Side-chain replacements in a nanobody against a DUF4283 domain-containing protein

The site on this DUF4283 domain-containing protein from Pentapetalae combines nonpolar and charged surfaces. A loop bearing two adjacent phenylalanines lies near prolines and many acidic side chains, so a binder must cover greasy groups without stranding carboxylates from water. All structures and binding outcomes described here were predicted computationally, not measured.

Target sequence: MEELITRGLGKTKIGMVNMEESDLTQWKRYGEIIHIHFERVSKFFSWHDLFPEWIDEEEDTEVPACPEIPMPDFESLEKLDLVIVKLPCKYPEEGWRREVLRLQVNLVAANLVVKKVKTDWTWKSKVLFWSKCQPMIEIFRCDDMEKREGDWWLYRPEVVRLQQKLNLPIGSCNLALPLWAPQGETYKRKALSLA

Starting nanobody: QVQLQESGGGLVQPGGSLRLSCAASGLTFRRYNMGWFRQAPGKEREFVAMIGGYVPSTDYADSVKGRFTISRDNGKNTVYLQMDSLKPEDTAVYYCAAIRPTPYDTVTVDTVKSWGQGTQVTVSS

Structure prediction before any mutation:
């Protein structure tokens, strides 16, 4: 574990995501700690609010909302040598894969990697996850995993590919709308009339 | 038409208990966070408690933690507020609210879908 993280002792700039105060103490000896601050998503905000399974008829009176997940102020952050991320993990609770806080922390990590973490000569950046849960495969491909040691997951994603994935909408209202013919409501009413 | 109807308010002595109920109609109840707010005379309406729809989370104002318990019954479209160890400071009109979920914890006027009419709670001392 220590060798995976700390070969560059001294002037290494280490971004810390979703860490408690007690977690930070053990890392201070490995370099300069940059705590990544962000507003945690409301514990009342659900997967269904981001990815609705259907359009409720009551929503036809207003424009569908596309809520943004809170992110750090990336512009104010300095460059980093690596990022260490404590991933939320409610495994084995039912629905643990679909927790918005889990998504938020994975997205914070991915955006940091793309925007602030120095790349190596192969255009890859280092990110270290601490969790019983694997990083979201929808964001961090299994091919990007270099090594796993217990609850530690070392990833080296290719930045260009990760950037392309991050450019896709998240929680898009468009994904909640029917992809069928533009007559969704009209088709529904016609079917009732024929019955 | 969305309707929220509170009940269970009244006069109680300090240290007593009351249970408020709020029956909801005209909305898909599970989609909304349900909350209780209160307003004392001459003061702004303040948050008391909230319970999630799809997520079984709860939250309480610091002034009521450990004394009040919010719960909901999705089968009856009803939210409850159990108020124990009541204090004179708890005297207020209590309002039920149906709240649109947002990524933020802040509840604003724009996030409340509907308010109830209010029920008076008076703790005499």
């Amino acid at each position: 574990m220590e060798e995976l993280i700390t070969r560059g002792l001294g002037k290494t700039k280490i971004g810390m995501v979703n860490m408690e105060e007690s977690d930070l103490t053990q890392w201070k000896r490995y370099g300069e700690i940059i705590h990544i601050h962000f507003e945690r998503v409301s514990k009342f905000f659900s997967w269904h609010d981001l990815f609705p399974e259907w359009i409720d008829e009551e929503e036809d009176t207003e424009v569908p909302a596309c809520p943004e997940i809170p992110m750090p102020d990336f512009e104010s952050l300095e460059k980093l040598d690596l990022v260490i991320v404590k991933l939320p993990c409610k495994y084995p609770e039912e629905g643990w894969r679909r927790e918005v806080l889990r998504l938020q922390v994975n997205l914070v990590a991915a955006n940091l990697v793309v925007k602030k973490v120095k790349t190596d000569w192969t255009w890859k950046s280092k990110v270290l996850f601490w969790s019983k849960c694997q990083p979201m495969i929808e964001i961090f491909r299994c091919d990007d995993m270099e090594k796993r040691e217990g609850d530690w997951w070392l990833y080296r994603p290719e930045v260009v590919r990760l950037q392309q994935k991050l450019n896709l909408p998240i929680g898009s209202c468009n994904l909640a709308l029917p992809l069928w013919a533009p007559q969704g409501e009209t088709y529904k009413r016609k079917a009732l009339s024929l019955a | 038409q969305v309707q929220l109807q509170e009940s269970g308010g009244g006069l109680v002595q300090p240290g007593g208990s009351l249970r408020l109920s709020c029956a909801a109609s005209g909305l898909t109840f599970r989609r909304y966070n349900m909350g209780w707010f209160r307003q004392a005379p001459g003061k702004e309406r303040e948050f008391v408690a909230m319970i999630g729809g799809y997520v079984p989370s709860t939250d309480y104002a610091d002034s009521v933690k450990g004394r009040f318990t919010i719960s909901r019954d999705n089968g009856k479209n009803t939210v409850y507020l159990q108020m124990d160890s009541l204090k004179p400071e708890d005297t207020a009109v209590y309002y039920c609210a149906a709240i649109r979920p947002t990524p933020y914890d802040t509840v604003t006027v724009d996030t409340v879908k509907s308010w109830g009419q209010g029920t008076q709670v008076t703790v005499s001392s």

Residues are numbered sequentially along each chain, not by an antibody scheme. Initially, binder N33 in CDR1 and M50, S57 and D59 in CDR2 lay against target F44, while CDR3 reached target E39, S42, F45, D49, P67 and P70. Each variant was built on and compared with the working design, the best found up to that point.

1. The predicted annotation for P101->N + P103->L, both in CDR3, was affinity-reducing. N101 added hydrogen bonds to target D49 and the F44 backbone, while L103 kept the proline's backbone bond to target S42 and its contacts with F45, P67 and P70. The contacts did not explain the decline, although removing two prolines may have loosened the loop. The starting sequence remained the working design.

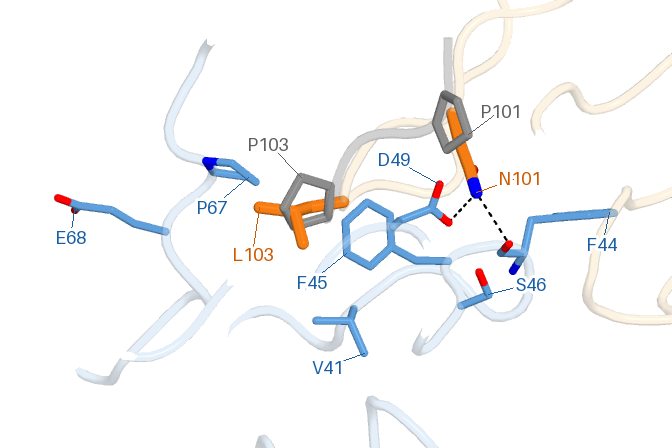
P101->N + P103->L near target F44, F45, D49 and P67, with old side chains gray, new ones orange and target residues blue. Dashes in these pictures mark polar contacts in a single prediction; the text goes by what most predictions agree on, which may be fewer bonds.

2. The computed outcome of I51->M + D59->M in CDR2 was no real change in binding. Position 51 only grazed target F44 with either side chain, and M59 rested on that ring as the aspartate had. The charge at 59 thus seemed dispensable. Neither replacement was kept.

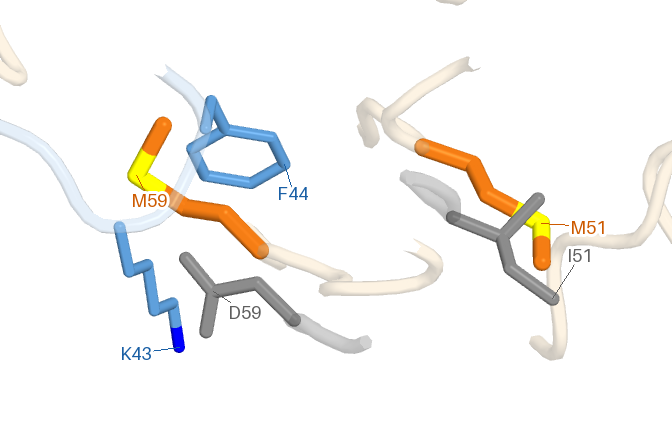
I51->M + D59->M beside target K43 and F44.

3. With G52->I + Y104->W, predicted binding weakened. In CDR2, I52 pressed on target F44, which the glycine had scarcely reached, and in CDR3, W104 added a hydrogen bond to target E39. Binder Y32 also gained a bond to target E59, but N33 lost F44 and S57 lost K43. Bulk at 52 may have displaced these neighbors, and the pair was dropped.

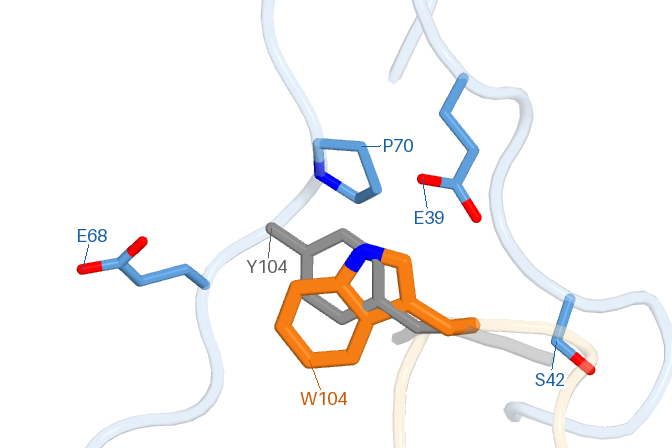
Y104->W with target E39, S42, E68 and P70.

4. The N33->L + G52->F variant was predicted to bind far worse and was discarded. No reliable pose emerged, so its contacts could not be read. Both positions had faced target F44, and enlarging them together plausibly crowded that ring.

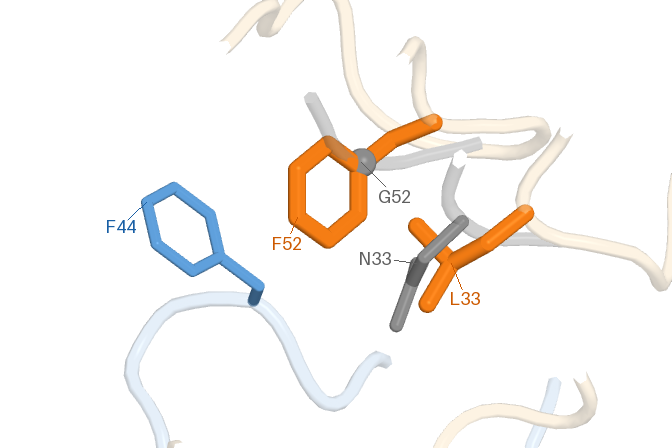
N33->L + G52->F around target F44.

5. For M50->F + P101->L, the predicted annotation was strongly affinity-reducing. Binder M50 had lain against target F44 and P101 against D49, but the variant could not be placed with confidence. A stiff ring may have fitted less well than flexible methionine, or leucine may have been too large at 101. Neither was retained.

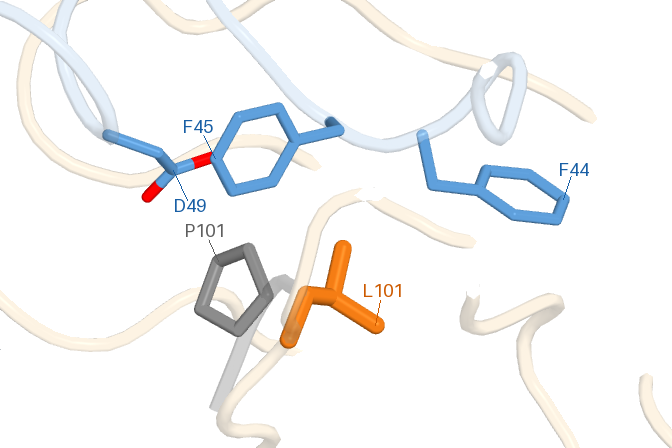
P101->L near target F44, F45 and D49.

6. The modelled outcome of R100->Y + P101->A in CDR3 was essentially unchanged binding. Position 100 exchanged a marginal contact with target E62 for one with D60, and A101 preserved the contact with D49. A small residue could apparently stand in for proline here, but the working design stayed as it was.

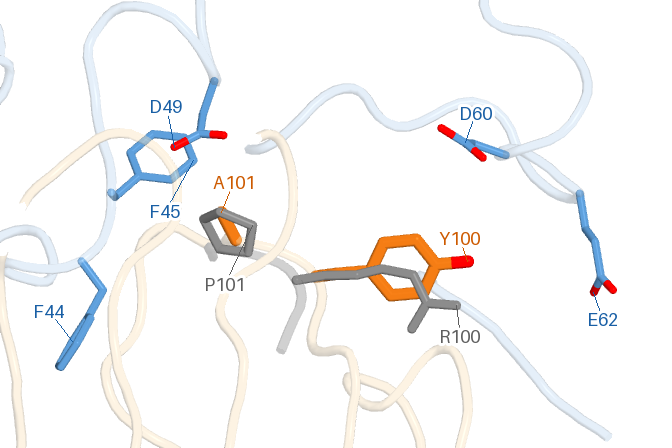
R100->Y + P101->A with target F45, D49, D60 and E62.

7. With N33->P + P103->F, predicted binding fell sharply. The model gave no dependable arrangement, and the variant was set aside. Proline could have distorted the CDR1 backbone beside target F44, while phenylalanine could have overfilled the space by target F45, P67 and P70.

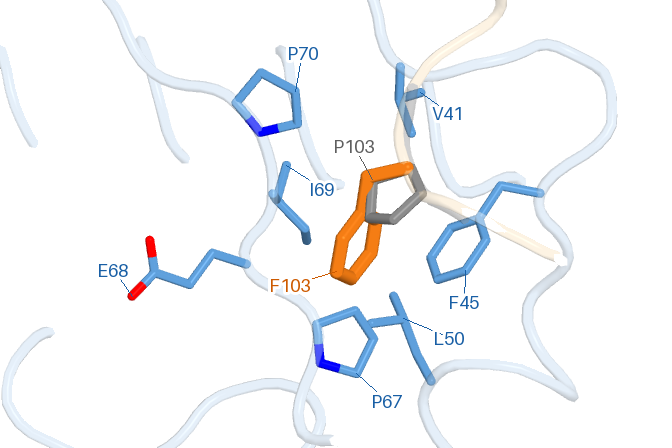
P103->F, laid onto the working design's pose, among target F45, P67, I69 and P70.

8. The Y54->R + P103->L variant was expected to bind worse and was not adopted. In CDR2, R54 took over the tyrosine's contact with target H48. L103 extended to target V41 and E68, and binder D105 gained a hydrogen bond to the target K43 backbone. As in variant 1, added contacts did not offset a change that included losing P103.

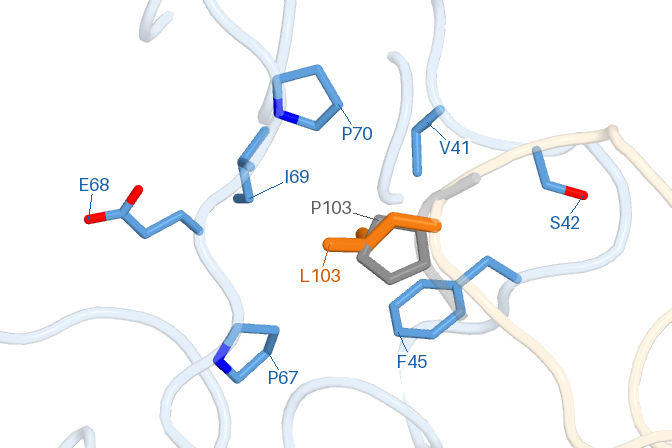
P103->L with target V41, S42, F45, P67 and E68.

9. G52->D + D59->Y was annotated as strongly affinity-reducing in the prediction. Its pose was too uncertain to interpret. Both positions had bordered target F44, where aspartate at 52 would add bulk and might bury a charge, though the larger tyrosine could also have interfered. Both were rejected.

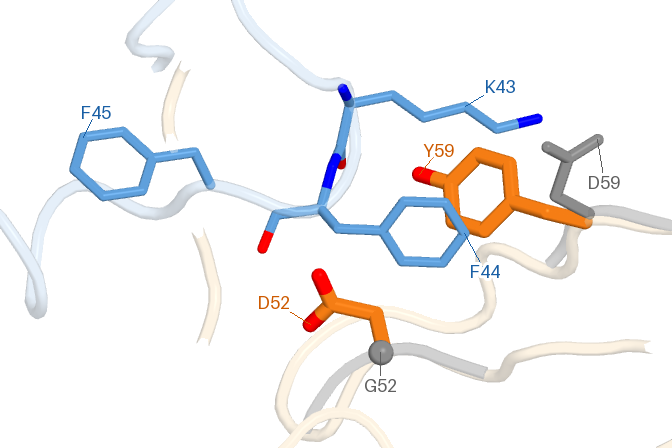
G52->D + D59->Y, laid onto the working design's pose, beside target K43, F44 and F45.

10. The predicted outcome of L27->Y + Y54->R was little change in binding. Position 27 in CDR1, previously without a steady partner, hydrogen-bonded to the backbone of target E58 and E59. R54 stayed on target H48 and formed a salt bridge with D49. These polar gains, possibly offset by the cost of shedding water, were not carried forward. The tolerance of R54 pointed to L103 as the likelier liability in variant 8.

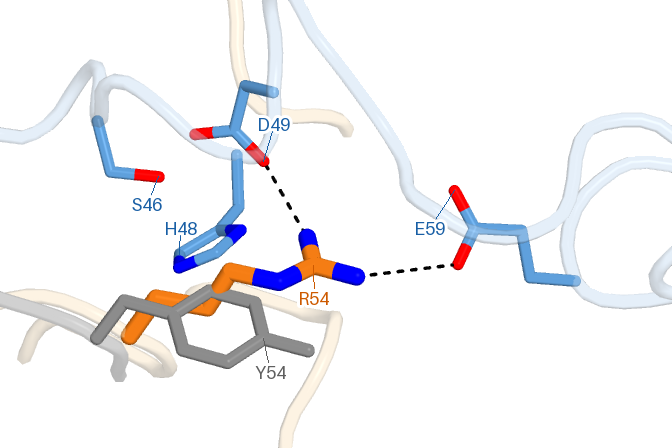
Y54->R near target S46, H48, D49 and E59.

11. With R31->L + P103->M, modelled binding weakened. Position 31 in CDR1 had no persistent target contact before or after. M103 kept the backbone bond to target S42 and reached V41, E68 and I69, but left P70. A flexible chain again seemed a poor substitute for the proline ring, and the pair was dropped.

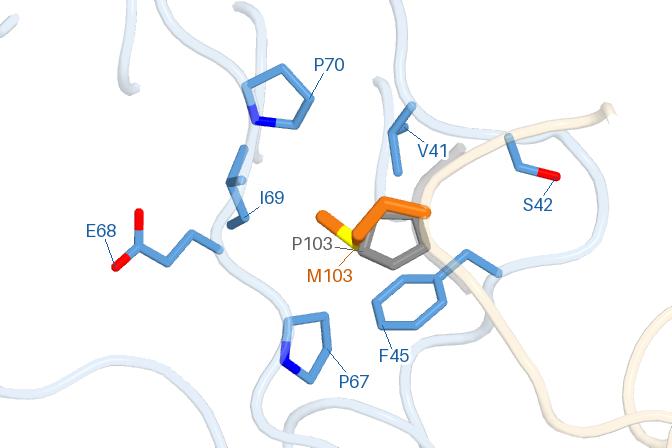
P103->M among target V41, F45, P67, E68 and I69.

12. The L27->W + P103->L variant bound worse in the prediction. W27 made a new contact with target E59, and L103 spread over target V41, F45, P67 and E68. Leucine at 103 had now accompanied a predicted loss with three different partners, implicating the shared replacement. The starting sequence was retained.

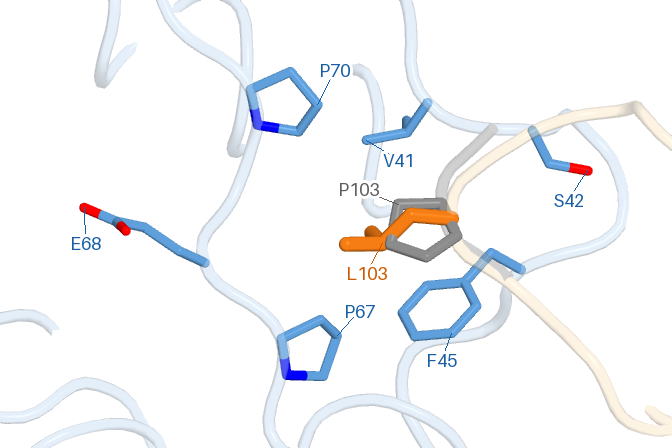
P103->L beside target V41, F45, P67, E68 and P70.

13. The predicted annotation for V55->L + T58->D in CDR2 was affinity-enhancing. L55 kept the valine's contact with target S46 and also reached F44, while binder R31 met target W54. D58 preserved the bond to target K43, which used the binder's backbone. Fuller nonpolar cover of F44 was a plausible cause, although the replacements were not tested separately. This variant became the working design.

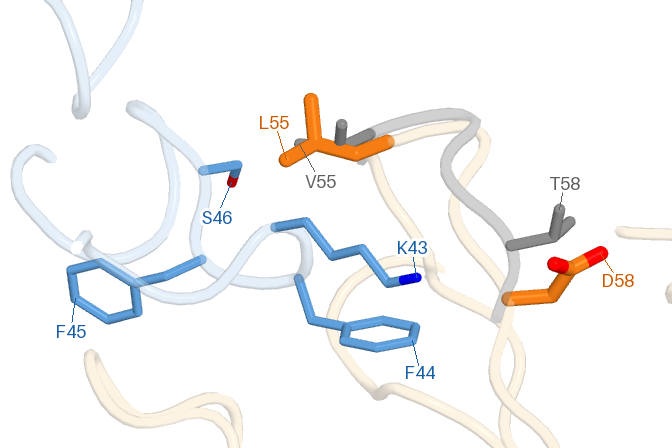
V55->L + T58->D with target K43, F44, F45 and S46.

14. The computed outcome of Y32->T + N33->F in CDR1 was a large loss of binding. T32 gave up the hydrogen bond that the tyrosine made to target E59 in the working design, and binder R31 left target W54. F33 touched target F44 and D49, possibly setting a purely nonpolar ring against polar groups. Either replacement could have been responsible, and neither was kept.

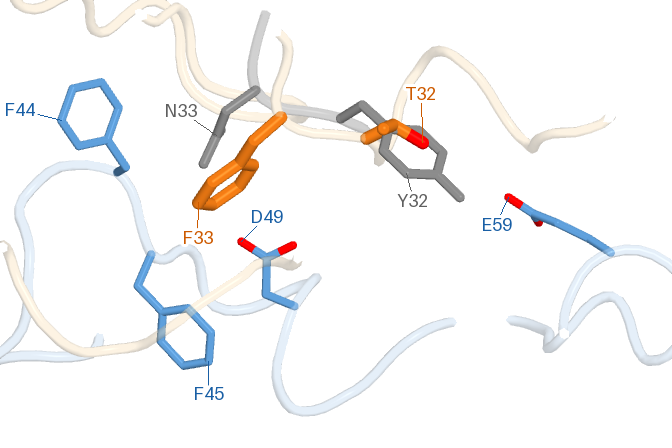
Y32->T + N33->F near target F44, F45, D49 and E59.

15. With L27->V + S57->V, predicted binding held steady. V57 still lay on target K43 and F44 but, lacking a hydroxyl, lost the bond to the K43 backbone. V27 settled against target E59, binder R100 formed a salt bridge with target D60, and R31 left target W54. Gains and losses may have cancelled, and the working design stood.

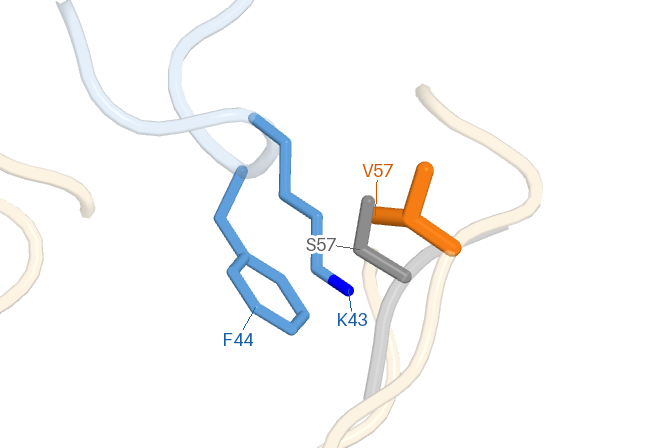
S57->V beside target K43 and F44.

16. The N33->Y + D58->T variant was predicted to bind better. Y33 lay against target F44 and hydrogen-bonded to the backbone of F44 and F45, which neither asparagine nor phenylalanine had done. Binder P101 gained target F45, although L55 lost F44 and R31 lost W54. The restored T58 kept the backbone bond to target K43, so the tyrosine, offering both a ring and a hydroxyl, was the likelier contributor. This variant became the working design.

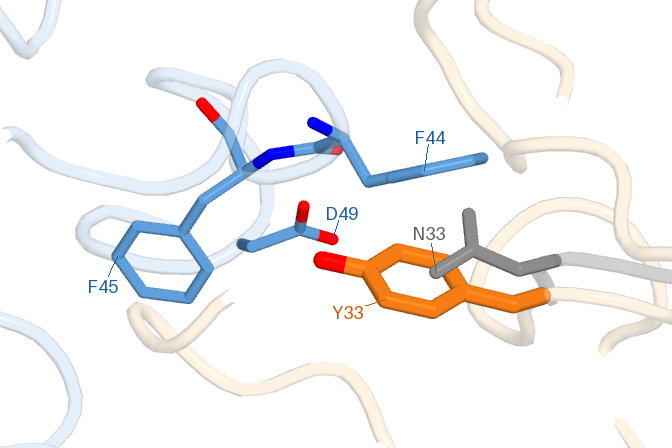
N33->Y with target F44, F45 and D49.

17. For P101->Q + T102->N in CDR3, the computed annotation was affinity-reducing. Q101 still touched target F45 and D49, and position 102 remained peripheral. Binder Y32 bonded to target E59, but Y33 lost its bond to the F45 backbone, suggesting that the longer residue at 101 disturbed it. The pair was not kept.

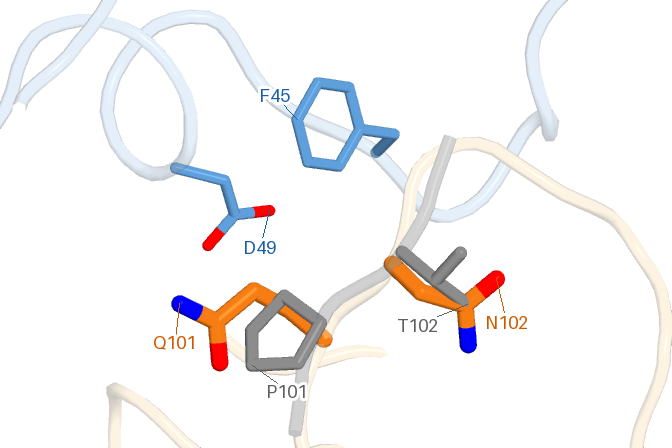
P101->Q + T102->N near target F45 and D49.

18. The predicted outcome of G52->A + P103->N was a loss of binding. A52 and binder L55 both came against target F44. N103 held on to target S42 and F45 but traded the P67 contact for a hydrogen bond to the E68 backbone. A polar amide probably suited this nonpolar patch poorly, though even a methyl at 52 may have cost something. The working design was unchanged.

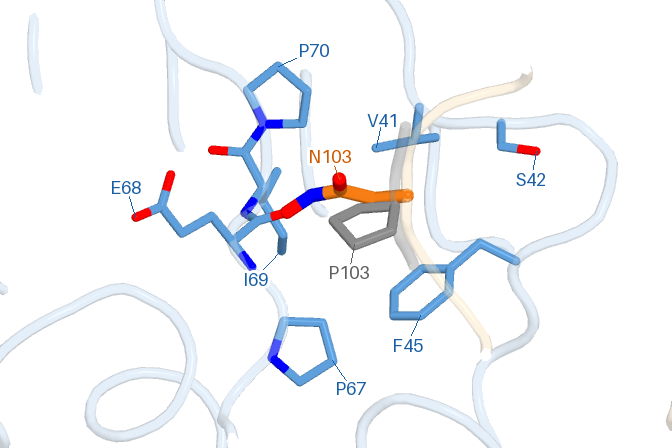
P103->N among target S42, F45, P67 and E68.

The best design overall was variant 16, which differed from the start by N33->Y + V55->L. It was predicted to bind better than the starting nanobody, and its modelled interface was moderately confident.

Final sequence: QVQLQESGGGLVQPGGSLRLSCAASGLTFRRYYMGWFRQAPGKEREFVAMIGGYLPSTDYADSVKGRFTISRDNGKNTVYLQMDSLKPEDTAVYYCAAIRPTPYDTVTVDTVKSWGQGTQVTVSS

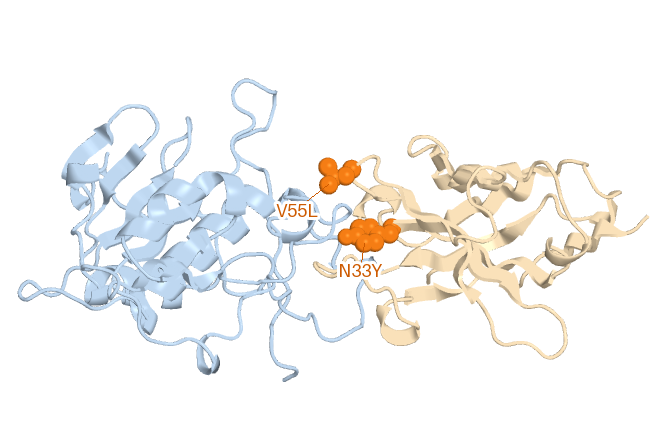
The whole final complex, with the target pale blue, the binder pale orange and side chains differing from the start as orange spheres.

The predictions favored a binder built around the target loop from S42 to S46. Binder M50, S57, D59 and Y33 surrounded target F44, with tyrosine at 33 also satisfying the loop's backbone. Leucine was favored at 55 beside target S46, while the binder backbone at 58 and 103 held target K43 and S42, respectively. Position 101 appeared to need a compact residue, proline or alanine, next to target D49. Glycine at 52 and proline at 103, the latter against target F45 and P67, seemed best left alone, since every variant altering either fared worse, although always with a second replacement. The predictions argued against crowding target F44 or loosening CDR3, and showed no clear benefit from extra polar contacts with the acidic rim.